# Tuning a minibinder against a hemerythrin-like protein

The target is a hemerythrin-like domain-containing protein from Methylovorus sp. MM2.

Target sequence: MGHDLSETHPAKYLMGNHELVKELFKEYGILADRNVTEGKMLVANQICAELTVHTEAEEALIYPLAETVINNETVLKEAKVMHLSAGDLIAQIQSMDPEDPLLDAKVFVLGKYIEYCFTQEERRVLPTILETSAVVELGIELKAREAALLNSLSDADGSTGPKKLKAATAKMIKH

Starting binder sequence: SRRRRRREEEREAYRRIADALREFARRLRERIREGPDDGPNPRWGQLLPVIERRAAAYEREVAEIDEELRR

The predicted pose of the binder on its target:
């Protein structure tokens, strides 16, 4: 059985983003274990940026479509709570001193929670979305939106700007 | 002197950070190259140069401290 999905297909694109985020959490652990504080904070900042952008794009493009085709209100409500809870942890991490004794634990807990969230989304939301006739257009829009959002968070050197990121995260958790 | 010792400690710290970031970049490059399931995800390609630029910046600081300490 083949898996011949194009790079712009929403499932392949979203799963690739999930894998990037998982790899960033692994990298955080390596740098934390080695006490490379400046390195682990660079990675934590990138984790928060990728998750904020990923969640915003899903809420803008995936979940409105899901509401029209998934006839299970509980799945959609649980997804919303997962996004709000993840946003709350992300905001906490962004506000922490690099020497805070709970920082590594919060990043670890966020990582475990995100793995759960990705698994639930991949099982309960994406399969139905992938049956729609607009999947190619959806993949194009997801890619374009995330690229624009990541660009809007970048400082002049190409790295994620912490102030810009805090503002974006704050918008994500406001309802 | 205290100034010389402080600069030597900074150099060592910056070297460690640069080395860790170069190791991260190496792991990212390996993931990008490992196979078809890796795919050309733009995110992998965009992240790598950011990591490499940060490593280079720390390496430049080390070189500047080395030059100062030769005087």
């Amino acid at each position: 059985m083949g898996h011949d999905l194009s790079e712009t297909h929403p499932a392949k694109y979203l799963m690739g983003n999930h894998e990037l985020v998982k790899e960033l959490f692994k990298e955080y652990g390596i740098l934390a274990d080695r006490n490379v504080t400046e390195g682990k904070m660079l990675v934590a900042n990138q984790i928060c940026a990728e998750l904020t952008v990923h969640t915003e794009a899903e809420e803008a493009l995936i979940y409105p479509l899901a509401e029209t085709v998934i006839n299970n209100e509980t799945v959609l409500k649980e997804a919303k709570v997962m996004h709000l809870s993840a946003g709350d942890l992300i905001a906490q991490i962004q506000s922490m001193d690099p020497e805070d004794p709970l920082l590594d634990a919060k990043v670890f807990v966020l990582g475990k929670y995100i793995e759960y969230c990705f698994t639930q989304e991949e099982r309960r939301v994406l399969p139905t979305i992938l049956e729609t006739s607009a999947v190619v257009e959806l993949g194009i829009e997801l890619k374009a939106r995330e690229a624009a959002l990541l660009n809007s968070l970048s400082d002049a050197d190409g790295s994620t700007g912490p102030k810009k990121l805090k503002a974006a995260t704050a918008k994500m958790i406001k309802h | 002197s205290r100034r010389r010792r402080r600069r030597e400690e900074e150099r060592e710290a910056y070297r460690r950070i640069a080395d860790a970031l170069r190791e991260f970049a190496r792991r990212l490059r390996e993931r990008i190259r490992e196979g078809p399931d890796d795919g050309p995800n733009p995110r992998w390609g965009q992240l790598l140069p950011v990591i490499e630029r940060r490593a280079a910046a720390y390496e430049r600081e080390v070189a500047e401290i080395d030059e100062e300490l030769r005087r």

Every structure and outcome here comes from computational prediction, with nothing measured in a lab.

## Trial 1: Position 39

Changing G to I at position 39, in the binder's loop, leaves predicted binding about the same. The glycine has no consistent partner, while isoleucine rests against target K12, and binder N41 gains a hydrogen bond to target N17. These extra contacts bring no clear benefit, so the starting design remains the baseline.

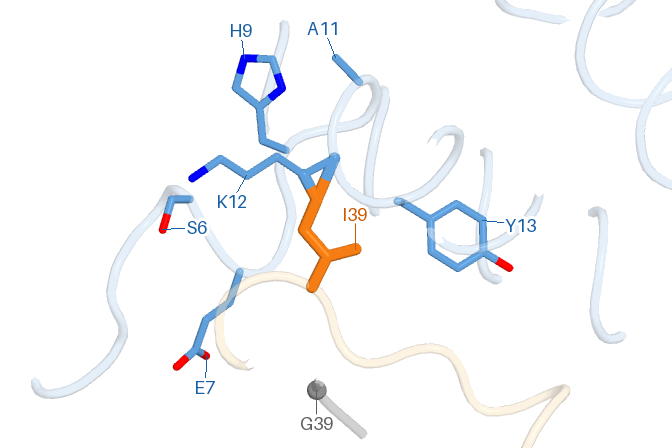
G to I at position 39, with the old binder laid onto the new pose: old residue in gray, new in orange, and target S6, E7, H9, A11, K12 and Y13 in blue. Here and below, any dashes link polar atoms that lie close in one sampled model; only those that persist from model to model count as bonds in the text.

## Trial 2: Positions 17, 27 and 53

This trial combines I to S at position 17 and R to M at position 27, both in helix 1, with R to F at position 53 in helix 2. The result is a predicted loss, and the set is dropped.

In the baseline, binder I17 lies against target E38, binder R27 forms a salt bridge with target E27, and binder R53 hydrogen bonds to the backbone of target D157. The variant cannot be placed reliably on the target, and no single substitution can be blamed.

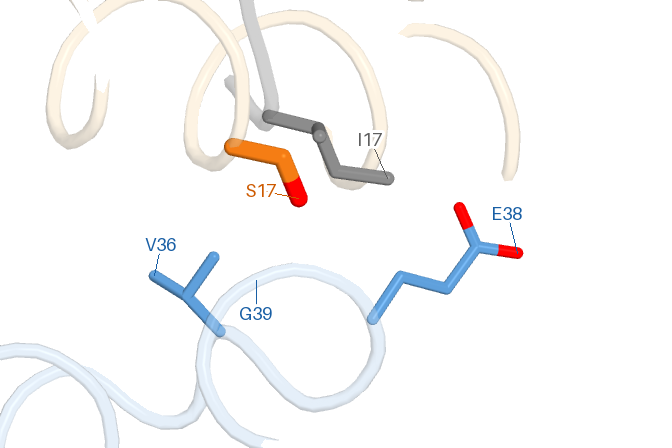
I to S at position 17, beside target V36, E38 and G39.

## Trial 3: Position 24

With F to N at position 24, in helix 1, the design scores far below the baseline. The phenylalanine nestles among target L24, E27 and V43, whereas the variant has no dependable docked position. A small polar amide is probably a poor replacement for a large ring on this mostly nonpolar patch. F24 stays.

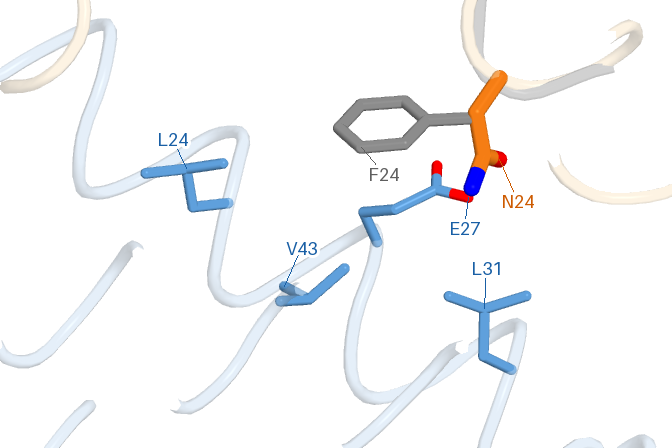
F to N at position 24, laid onto the earlier pose, with target L24, E27, L31 and V43.

## Trial 4: Positions 24, 40 and 43

Here F to L at position 24 joins P to A at position 40 in the loop and R to L at position 43 in helix 2. The modelled interaction gets much weaker, and none is kept.

The binder gives up both the F24 ring and the charge with which R43 pairs with target E50 and E146, and its placement becomes uncertain. Either loss could matter, but their effects cannot be separated from each other or from the loop substitution.

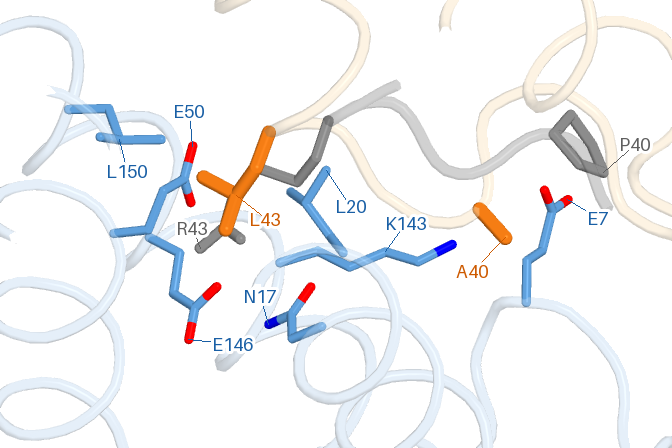
R to L at position 43 and P to A at position 40, with target residues including E7, L20, E50 and E146.

## Trial 5: Position 44

Substituting W to Y at position 44, in helix 2, scores about level with the baseline. Tryptophan touches target L20 and E23, while tyrosine keeps only L20. Elsewhere, binder Y58 settles against target E38. A smaller aromatic ring seems to be tolerated, but the baseline is unchanged.

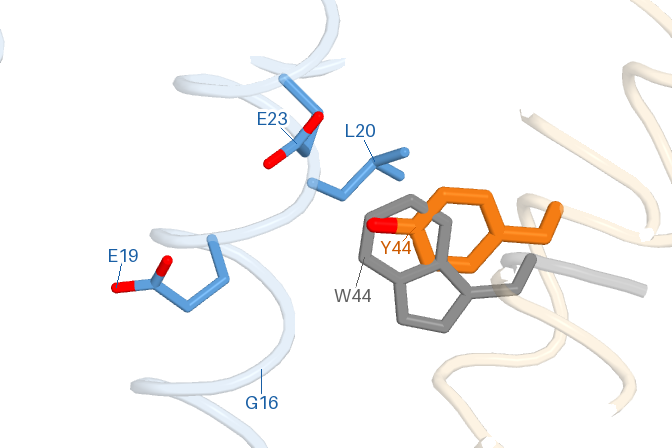
W to Y at position 44, near target G16, E19, L20 and E23.

## Trial 6: Position 40

In the loop, P to K at position 40 is computed to be neutral. Both residues merely graze target E7, and lysine forms no salt bridge with it. Binder N41 picks up contacts with target Y13 and N17 to no clear advantage, so proline stays.

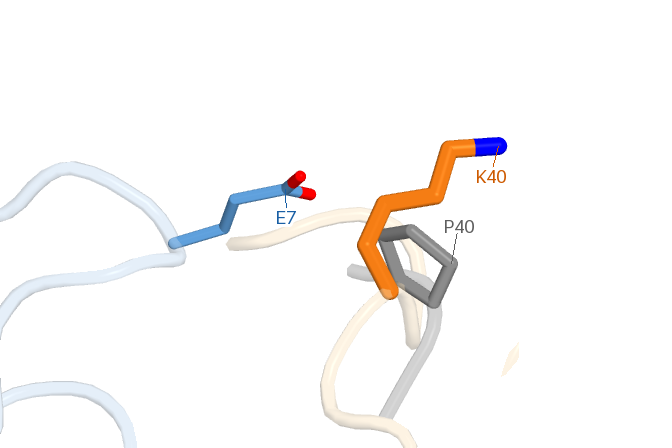
P to K at position 40, near target E7.

## Trial 7: Position 43

Predicted binding holds steady with R to K at position 43. Lysine preserves the salt bridges to target E50 and E146, still lies along target L20 and L150, and also reaches target N17. A positive charge on a long, flexible chain appears to serve in either form. The baseline keeps arginine.

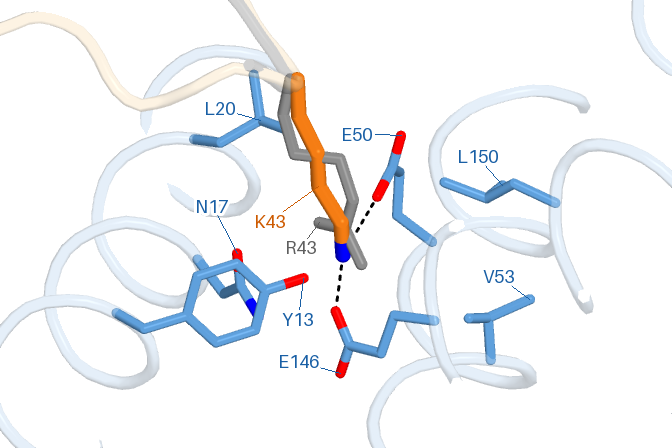
R to K at position 43, with target residues including N17, L20, E50, E146 and L150.

## Trial 8: Position 17

Trimming I to V at position 17 is predicted to boost binding. Valine is one carbon smaller, and its contact moves from target E38 to the nonpolar target V36, plausibly a better match for a hydrocarbon side chain. Binder N41 also gains a hydrogen bond to target N17, though that bond appears in trials 1 and 6 without benefit. V17 enters the baseline.

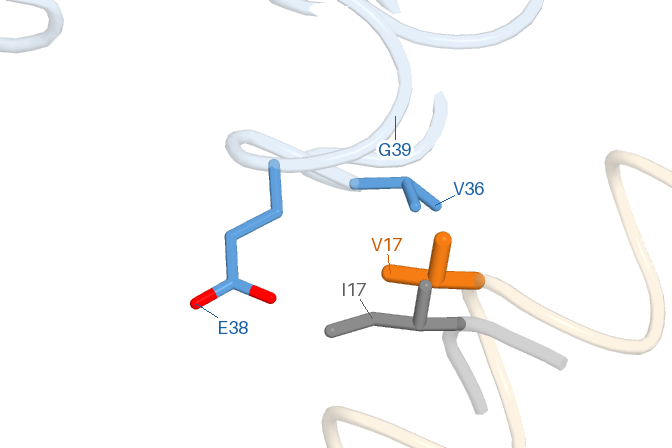
I to V at position 17, beside target V36, E38 and G39.

## Trial 9: Position 44

With W to F at position 44, the modelled interaction gets stronger. In the current baseline, tryptophan hydrogen bonds to the backbone of target G16 and leans on target E19 and L20. Phenylalanine gives up that bond but spans target E19, L20 and E23.

Since tyrosine made no difference on the earlier baseline, the site may prefer a compact ring with no polar group, lying over the leucine and the carbon stems of the glutamates. F44 is carried forward.

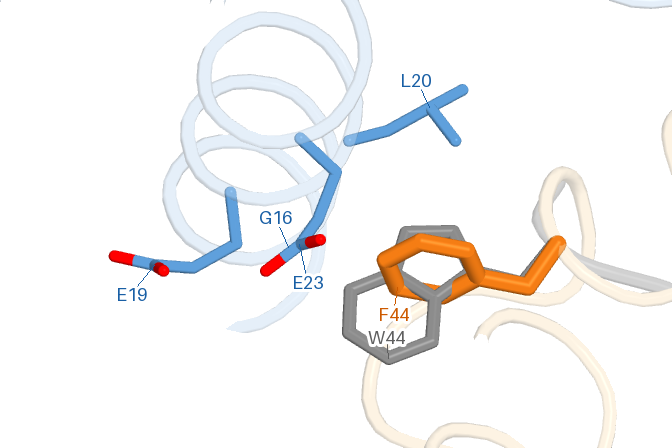
W to F at position 44, near target G16, E19, L20 and E23.

## Trial 10: Position 41

The loop substitution N to K at position 41 is computed to be unfavorable. Asparagine fits against target Y13, G16 and N17, hydrogen bonding to N17 and to the backbone of Y13. Lysine holds none of these contacts, and binder P42 and R43 lose touch with target Y13 and L150, respectively. The short amide probably pins the loop in a way that a long, charged chain cannot. N41 stays.

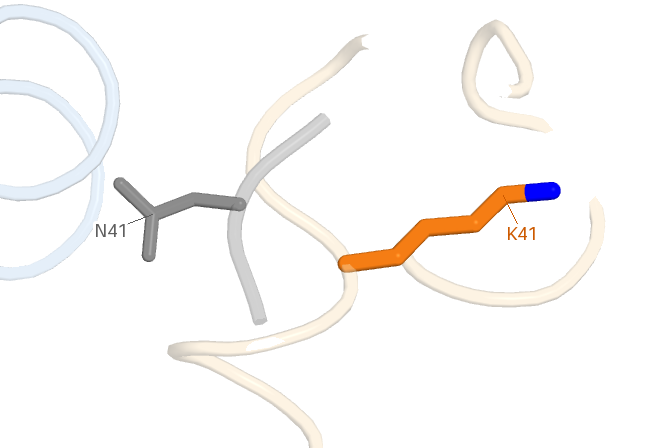
N to K at position 41, with the old binder laid onto the new pose and no target residue close enough to draw.

## Trial 11: Position 40

A design with P to Y at position 40 scores below the baseline. Proline only brushes target K12 and G16, and tyrosine finds no lasting partner. Next door, binder N41 and P42 both lose a contact with target Y13. Lysine was tolerated here earlier, so the cause may be the bulky ring disturbing the loop more than the absence of proline. The substitution is dropped.

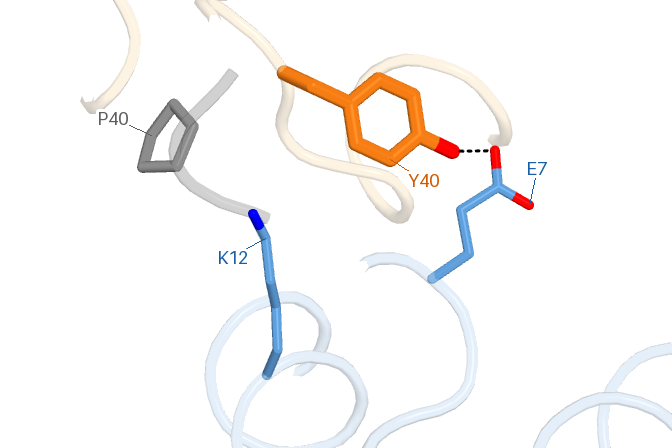
P to Y at position 40, with the old binder laid onto the new pose, near target E7 and K12.

## Trial 12: Position 54

Changing R to V at position 54, in helix 2, makes no real difference to predicted binding. Arginine lies against target L42, which the shorter valine scarcely reaches. That contact seems dispensable at this position, and the baseline stands.

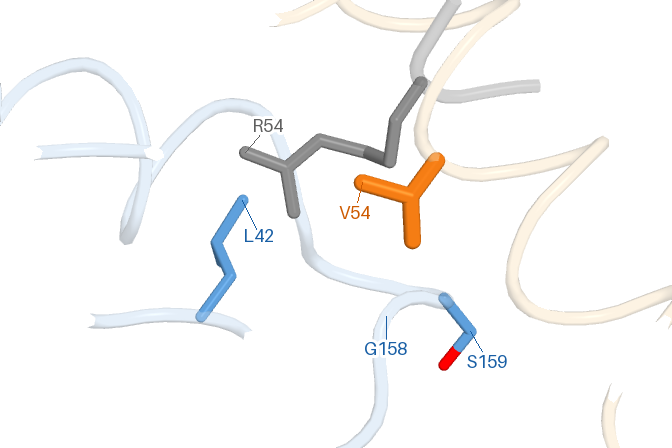
R to V at position 54, near target L42, G158 and S159.

## Trial 13: Position 43

The substitution R to H at position 43 brings a large predicted loss. Arginine bridges target E50 and E146 and touches target L150, while the histidine variant has no trustworthy bound arrangement. Histidine is shorter and mostly uncharged at neutral pH. Given that lysine was tolerated, this acidic site probably calls for both reach and positive charge. R43 stays.

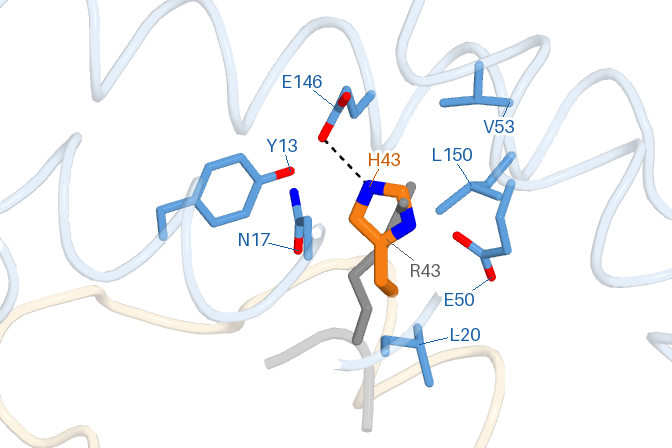
R to H at position 43, with target residues including L20, E50, E146 and L150.

## Trial 14: Position 54

Changing R to Q at position 54 is computed to be favorable. Where arginine rests on target L42, glutamine only skims target L42 and S159, but binder Y58 now meets L42 as well. A neutral polar side chain may let the helix settle better than either arginine or valine does, although glutamine's own contacts do not explain the gain. Q54 joins the baseline.

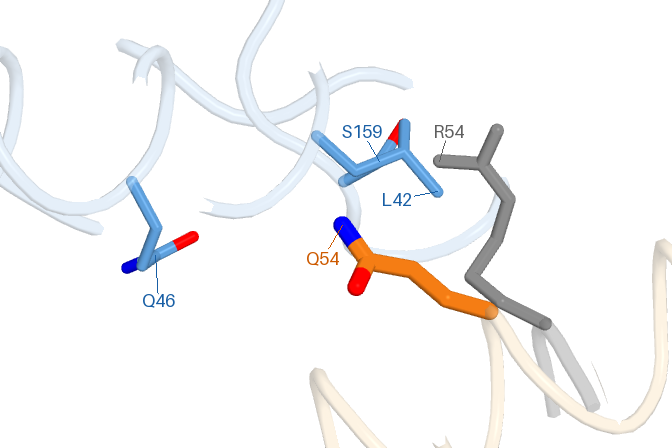
R to Q at position 54, near target L42, Q46 and S159.

## Trial 15: Positions 17, 27 and 51

This trial combines V to T at position 17, R to L at position 27 and I to R at position 51. Together they give a predicted gain, and all three are carried forward.

Binder V17 touches target V36 and G39. Threonine, similar in shape but bearing a hydroxyl, sits against target E38 and G39 and hydrogen bonds to the G39 backbone. Meanwhile, the salt bridge to target E27 moves from helix 1 to helix 2. Binder L27 has no regular partner, while R51, replacing an isoleucine that had none, pairs with target E27 and hydrogen bonds to target Q46.

The whole binder also shifts, bringing its Y14, R16 and L21 against target E38, V36 and L42, respectively, and taking its F24 off target L24. With so much moving at once, the credit belongs to the set.

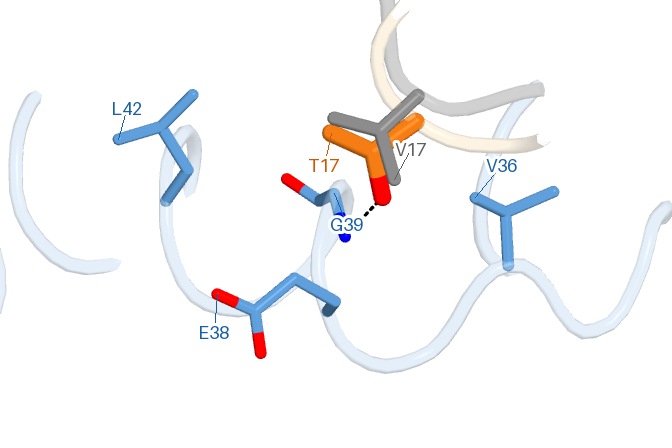
V to T at position 17, beside target V36, E38, G39 and L42.

## Trial 16: Positions 23, 28 and 58

Here E to A at position 23 and L to F at position 28, in helix 1, accompany Y to D at position 58 in helix 2. The combination is predicted to diminish binding sharply and is not kept.

In the baseline, binder E23 forms a salt bridge with target R34, binder L28 lightly touches target E23, and binder Y58 both lies on and hydrogen bonds to target E38. The variant's position on the target is unresolved. A lost salt bridge, crowding by the new ring and repulsion between aspartate and target E38 are all possible causes.

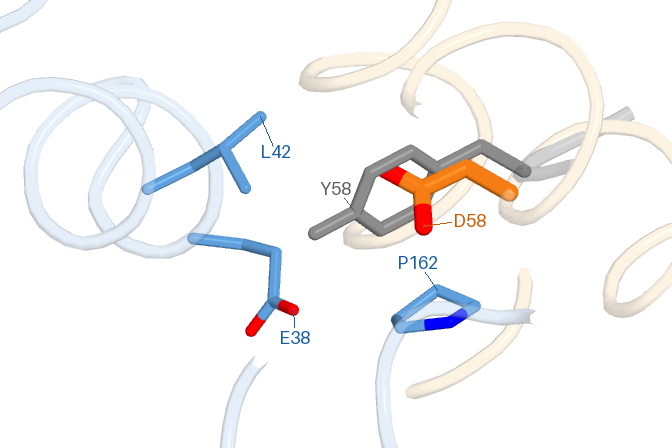
Y to D at position 58, laid onto the earlier pose, with target E38, L42 and P162.

## The resulting design

The best design comes from trial 15. It carries T17, L27, F44, R51 and Q54, scores far above the start, and has a confidently predicted interface.

Final binder sequence: SRRRRRREEEREAYRRTADALREFARLLRERIREGPDDGPNPRFGQLLPVRERQAAAYEREVAEIDEELRR

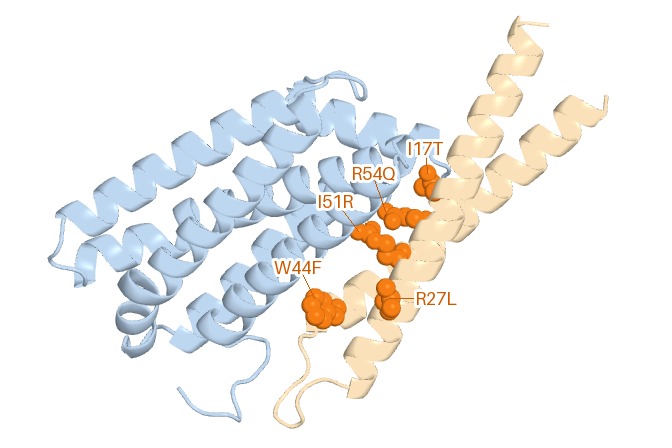
The whole final complex, with the target in pale blue, the binder in pale orange and side chains that differ from the start as orange spheres.

## What this target wants from a binder

The predictions favor phenylalanine at two binder positions: 24, which ends up against target E27, I30 and L31, and 44, over target E19, L20 and E23. They also favor a long, positive side chain at position 43, either arginine or lysine, facing target E50. In the loop, asparagine at position 41 appears to hold the binder near target G16.

Around these, the predictions favor a small branched residue at binder position 17 and glutamine at position 54, beside target L42. The best model also pairs binder R51 with target E27, binder E23 with target R34, and binder Y58 with target E38, though none of these is tested alone.

The substitutions to avoid, by the same predictions, are a small polar residue at position 24, a shorter and largely uncharged one at 43, lysine at 41 and a bulky ring at 40. Extra contacts alone, like those that come with isoleucine at position 39, need not bring a predicted gain.